Mutating a nanobody against a bacterial HxlR-type protein

The target is a bacterial HTH hxlR-type domain-containing protein.

Target sequence: MRWEELDQQPCSLARTLAVIGDRWTLLVLRECFLGVRRFEMFEQRLGITRHILTDRLKKLVHHDVLYKSPYQEKPVREEYRLTEKGLDLHPVILSLVRWGDTYMADERGAPVVHIHKSCGEVMHPVTVCSECGEPIGARDVRVQTGDAWANQAGQDPLPNANPAD

Starting nanobody sequence: EVQLVESGGGLVQPGGSLRLSCAASGRIDSDYIFGWFRQAPGQEREFVALILLIFGYKDYSDSAKGRFTISRDNAKNTVYLQMNSLKPEDTGVYFCAAEYTLYTGYYYWGQGTQVTVSS

All structures and binding effects here are computed by a model, not measured.

Would you expect Leu52Ile/Tyr57Ala/Tyr100Glu to loosen the binder's hold? At the start, its Leu52 rests on target Gly35, Tyr57 lies against target Met41 and Arg45 and hydrogen-bonds to the latter, and the Tyr100 backbone bonds to target Arg37.

No, the predicted hold tightens, and this variant becomes the running best. Ile52 reaches target Gly35, Val36 and Met41, Ala57 keeps only Met41, and Glu100 trades the backbone bond for a salt bridge with target Lys117. Binder Ile33 leaves target Arg37. Broader nonpolar packing at 52 and the new charge pair may help, but this step cannot separate the mutations.

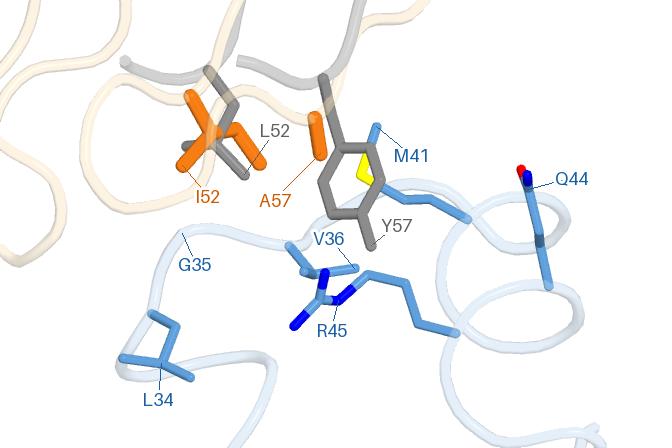
Leu52Ile and Tyr57Ala near target Gly35, Val36, Met41 and Arg45, with old side chains gray, new ones orange and target residues blue. The close-ups each come from a single predicted structure, whose polar contacts are dashed; only those that persist from model to model count as bonds in the text.

Does Ile52Tyr, which replaces that contact with target Gly35, Val36 and Met41, tend to improve or spoil predicted binding?

It tends to spoil it, so Ile52 stays. Tyrosine meets the same residues, but binder Thr101 loses its backbone hydrogen bond to target Arg37. The ring may be bulky enough to nudge the neighboring loop out of place.

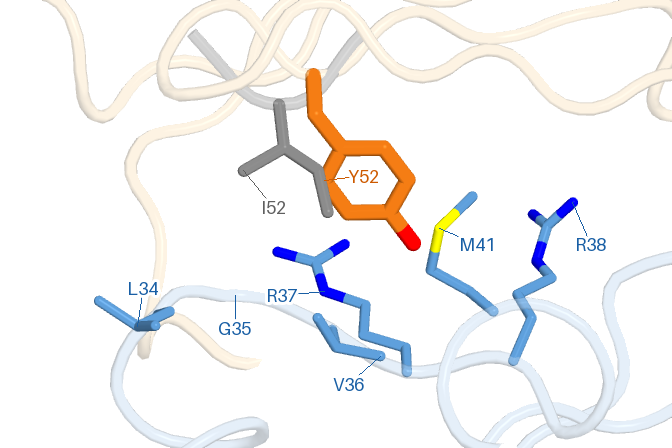
Ile52Tyr beside target Gly35, Val36, Arg37 and Met41.

Binder Leu50 only grazes target Arg38 and Met41. Which is predicted to bind more tightly, the Leu50Val variant or the running best?

Neither; they look equivalent, and Leu50 is kept. Valine brushes the same residues, suggesting that leucine's extra length contributes little.

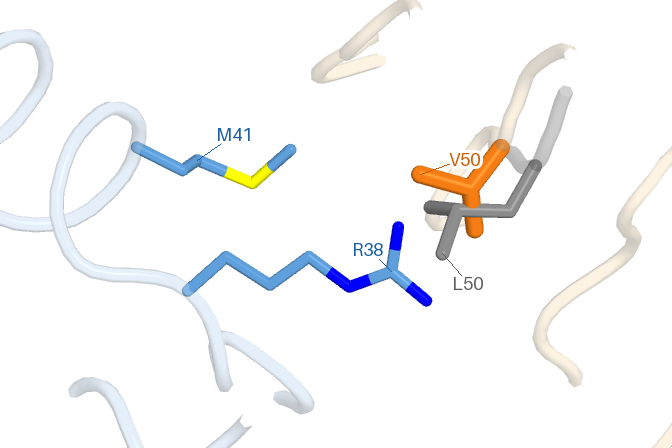
Leu50Val beside target Arg38 and Met41.

Is Leu50Trp/Ala57Trp/Lys58Ile likely to harm binding? Leu50 skims target Arg38 and Met41, Ala57 sits against Met41, and Lys58 just reaches it.

No, it is predicted to be neutral and is not carried forward. Trp50 settles against target Arg38 and Trp57 against target Leu34, Val36 and Arg45, while Ile58 still grazes Met41. Other contacts appear, but binder Ile52, Phe55 and Thr101 lose their packing with target Met41, Arg45 and Gly35, respectively. The gains and losses may cancel.

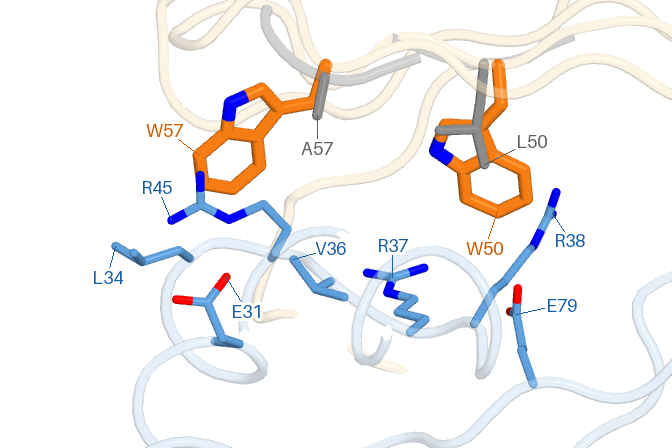
Ala57Trp and Leu50Trp among target Leu34, Val36, Arg38 and Arg45.

What is the expected consequence of Ile33Gly/Glu99Asn/Tyr107Trp? Ile33 covers target Gly35, Glu99 forms salt bridges with target Arg37 and Arg81, and Tyr107 hydrogen-bonds to Arg81.

Predicted binding is greatly reduced, and the variant is dropped. The model cannot place it reliably, so its contacts are unknown. Removing a negative charge paired with the arginines is a plausible cause, though glycine's flexibility or tryptophan's bulk could also matter.

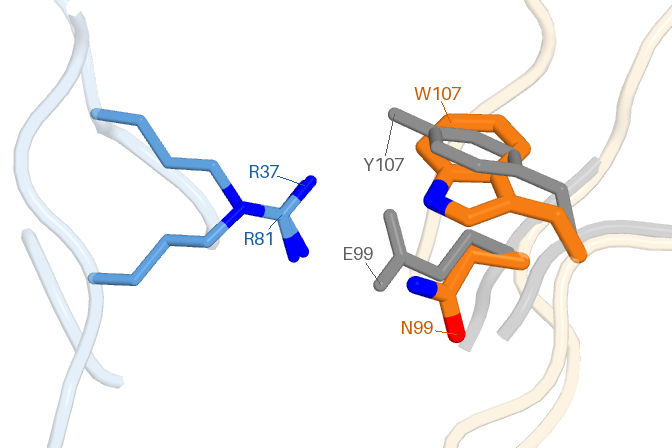
Glu99Asn and Tyr107Trp near target Arg37 and Arg81, with the variant laid onto the earlier design's pose.

Would Glu100Lys, which reverses the charge paired with target Lys117, hurt the binder's modelled grip?

No, binding is predicted to hold steady, and Glu100 stays. Lys100 sits near the like charge of Lys117 but gains a backbone hydrogen bond to target Arg37. Binder Glu44 and Ile54 also pick up target Lys74 and Leu34, respectively. Either these gains compensate or the salt bridge is worth little.

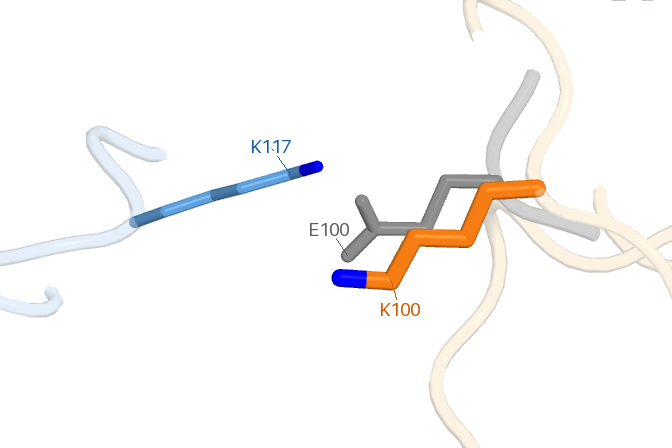
Glu100Lys beside target Lys117.

Binder Phe55 lies across target Leu34, Val36 and Arg45. Would you expect Phe55Ile to loosen the hold?

No, the computed hold is tighter, and Ile55 joins the running best. It keeps Leu34 and Arg45 and gives up Val36. A compact, branched side chain may fit this patch more comfortably than a ring, though the contacts alone do not explain the gain.

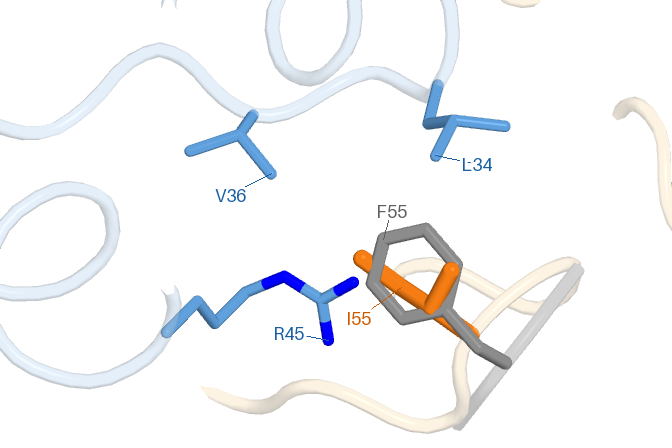
Phe55Ile beside target Leu34, Val36 and Arg45.

Binder Thr101 now only skims target Phe33, Leu34 and Gly35. Does Thr101Ile improve or spoil predicted binding?

It seems to do neither, so threonine remains. Ile101 presses against Leu34 and Gly35, and its backbone bonds to target Arg37. A nonpolar side chain plausibly suits this surface, yet the closer contact brings no clear benefit.

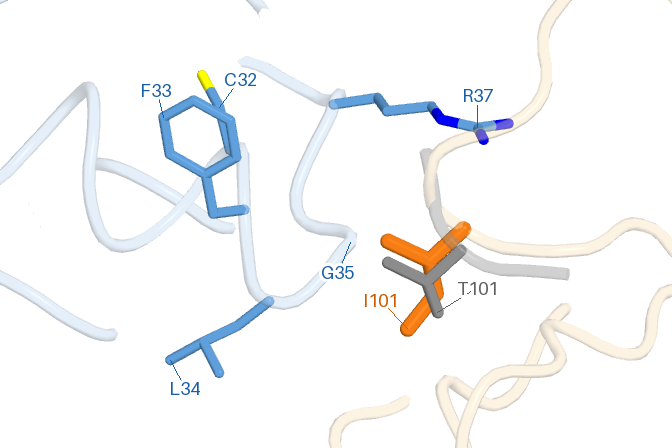
Thr101Ile near target Phe33, Leu34, Gly35 and Arg37.

Leu50Met changes the residue lightly touching target Arg38 and Met41. Does this variant or the running best bind more tightly in the model?

The predictions are about level, and Leu50 stays. Flexible methionine leans on Arg38, while target Lys117 exchanges a salt bridge with binder Asp31 for a hydrogen bond with binder Ser30. Position 50 appears to accept nonpolar side chains of various sizes.

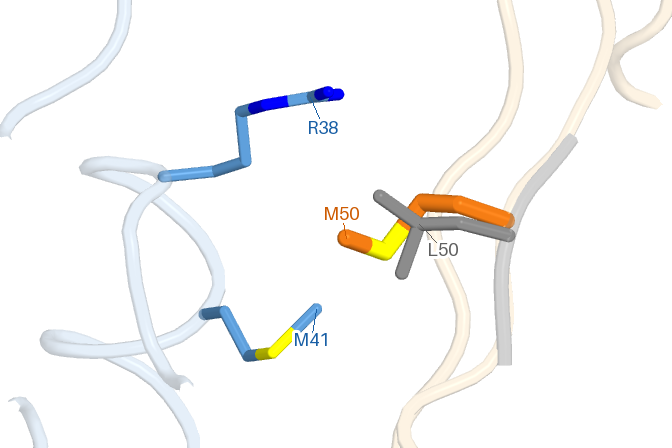
Leu50Met beside target Arg38 and Met41.

Is Ile33His, at the residue covering target Gly35, likely to be harmful?

No, it is predicted to be neutral, and Ile33 is retained. Histidine lies against target Gly35 and Arg37, hydrogen-bonding to the glycine's backbone and to the arginine, and binder Ile54 gains target Leu34. The new bonds may only repay the cost of taking a polar ring out of water.

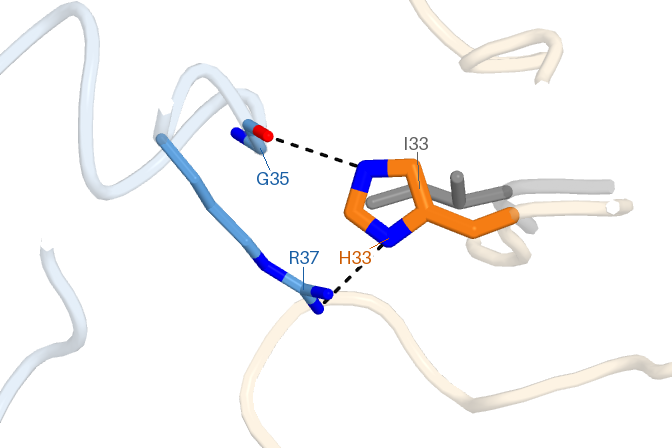
Ile33His beside target Gly35 and Arg37.

In the running best, binder Tyr107 no longer has a stable target contact. What does Tyr107Ile do to predicted binding?

It enhances it, and Ile107 is carried forward. Isoleucine makes no stable contact either, while binder Asp31 loses its salt bridge with target Lys117 and binder Tyr103 its backbone bond to target Arg81. The contacts do not explain the gain; a change in the shape of the CDR3 loop is one possibility.

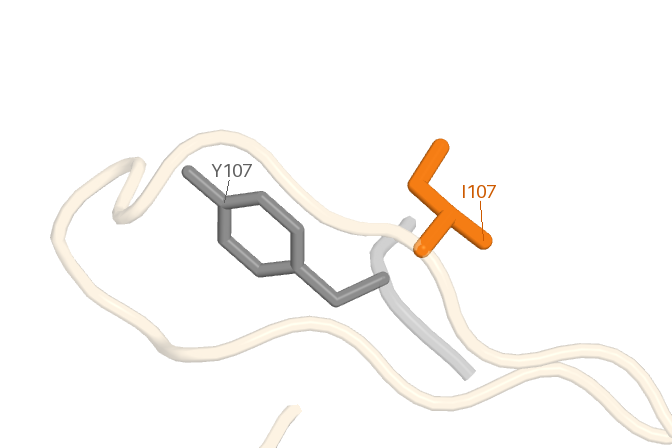
Tyr107Ile, with no target residue close enough to be drawn.

Would Thr101Ile hurt the modelled grip now that Thr101 rests on target Leu34 and bonds through its backbone to target Arg37?

No, binding is expected to hold steady, and Thr101 stays. Isoleucine keeps those contacts and adds target Gly35, while binder Ile33 regains Arg37. Threonine, similarly branched, probably already supplies what this spot needs.

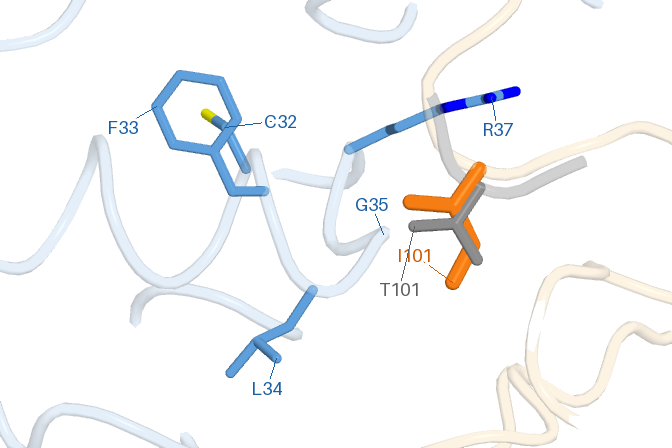
Thr101Ile among target Phe33, Leu34, Gly35 and Arg37.

Would you expect Ala57Trp/Lys58Trp/Thr101Trp to loosen the hold? Ala57 contacts target Met41, Lys58 brushes it, and Thr101 engages target Leu34 and Arg37.

Yes, the predicted hold loosens greatly, and the variant is discarded. Trp57 spreads over target Met41, Gln44 and Arg45, and Trp58 only grazes Met41. Trp101 shifts to target Phe33 and Gly35, losing the backbone bond to Arg37. Binder Glu44, Phe47 and Ile52 also lose contacts. Because Trp57 was tolerated in an earlier combination, crowding at 101 is a reasonable suspect, although Trp58 or the combined bulk may be responsible.

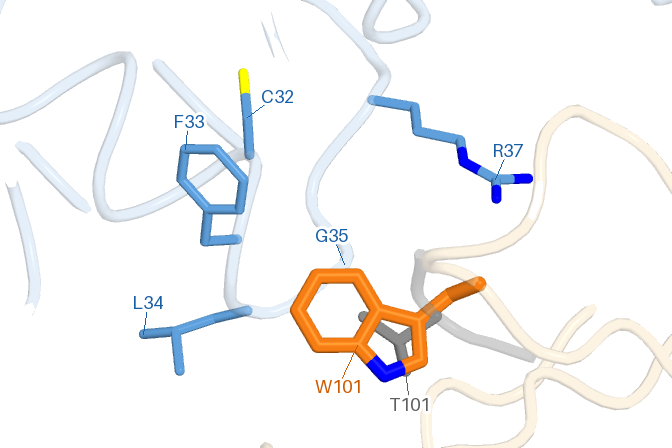
Thr101Trp near target Phe33, Leu34, Gly35 and Arg37.

Does Asp31Asn/Lys58Thr/Tyr103Gly tend to improve or spoil predicted binding? Asp31 now lacks a steady partner, Lys58 skims target Met41, and Tyr103 lightly touches target Arg37, Arg81 and Leu87.

It seems to do neither, and the running best stands. Thr58 still skims Met41, and Asn31 and Gly103 make no lasting contact. Even the loss of a whole ring is absorbed, suggesting that these side chains are peripheral.

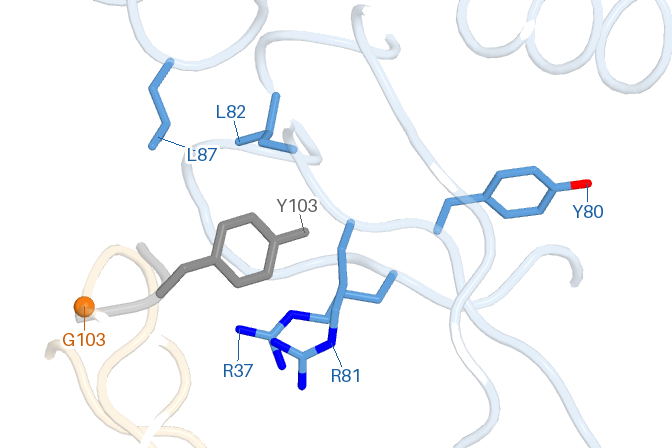
Tyr103Gly near target Arg37, Arg81 and Leu87.

Which is predicted to bind more tightly, Ile54Val/Thr101Ile/Tyr106Lys or the running best? Ile54 and Thr101 lie against target Leu34, the Thr101 backbone bonds to target Arg37, and Tyr106 has no steady partner.

They look equivalent, so nothing is adopted. Val54 hardly reaches Leu34, Ile101 keeps threonine's contacts and adds target Gly35, and Lys106 stays unengaged. Binder Asp31 pairs with target Lys117 again, and target Glu40 forms a salt bridge with binder Lys65 but sits near the like charge of binder Asp59. These small changes may offset each other.

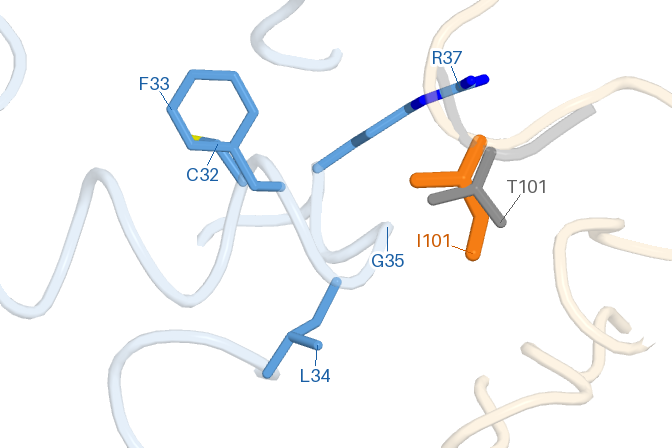
Thr101Ile beside target Phe33, Leu34, Gly35 and Arg37.

Is Ser30Asp/Ile54Val/Thr104Ser likely to be harmful? Ser30 hydrogen-bonds to target Lys117, Ile54 leans on target Leu34, and Thr104 has no stable contact.

No, this step is predicted to be neutral, and the running best is unchanged. Asp30 and Ser104 find no steady partner, and Val54 only brushes Leu34. Binder Asp31 regains its salt bridge with Lys117, perhaps replacing the lost hydrogen bond.

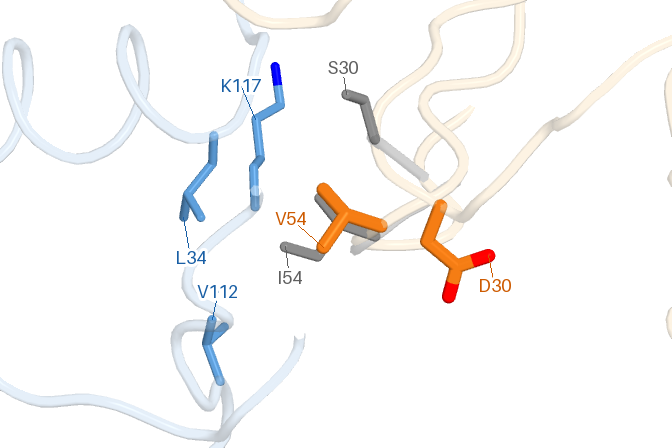
Ile54Val and Ser30Asp near target Leu34, Val112 and Lys117.

The overall best design carries Leu52Ile/Phe55Ile/Tyr57Ala/Tyr100Glu/Tyr107Ile. It is predicted to bind far better than the start, and its interface is modelled with confidence.

Final sequence: EVQLVESGGGLVQPGGSLRLSCAASGRIDSDYIFGWFRQAPGQEREFVALIILIIGAKDYSDSAKGRFTISRDNAKNTVYLQMNSLKPEDTGVYFCAAEETLYTGYIYWGQGTQVTVSS

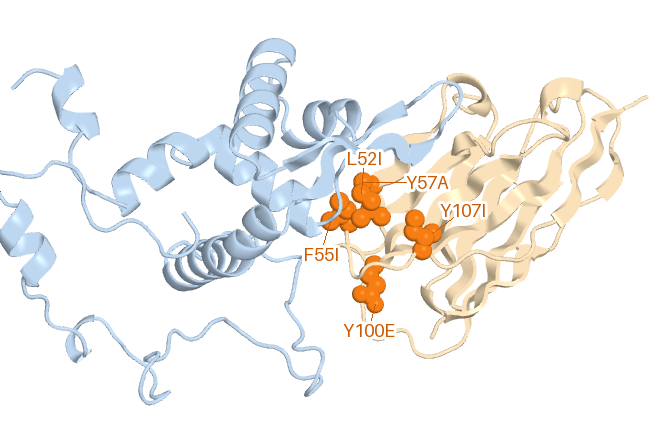
The final complex, with the target pale blue, the binder pale orange and side chains that differ from the start as orange spheres.

So what does this target want from a binder? The predictions favor compact nonpolar side chains over target Phe33 to Val36, Met41 and Arg45. Binder isoleucines at 33, 52, 54 and 55 supply these along with Ala57 and Leu102, and isoleucine beats the aromatic residue compared with it at both 52 and 55. It also beats tyrosine at 107, without a direct contact.

The favored designs meet the target's arginines with acids: binder Glu99 pairs with Arg37 and Arg81, and binder Asp59 with Arg38, though neither is tested alone. Binder Phe47, never varied, rests on target Arg38 and Tyr71. At binder position 101, threonine or isoleucine allows the backbone bond to target Arg37, while position 100 accepts either charge.

The predictions argue against tyrosine at binder position 52, against tryptophans at 57, 58 and 101 together, and against the combination that removes Glu99 and Ile33 while enlarging 107. Extra contacts at 33, 50 or 101 bring no clear predicted gain, so fit appears to matter more than the amount of contact.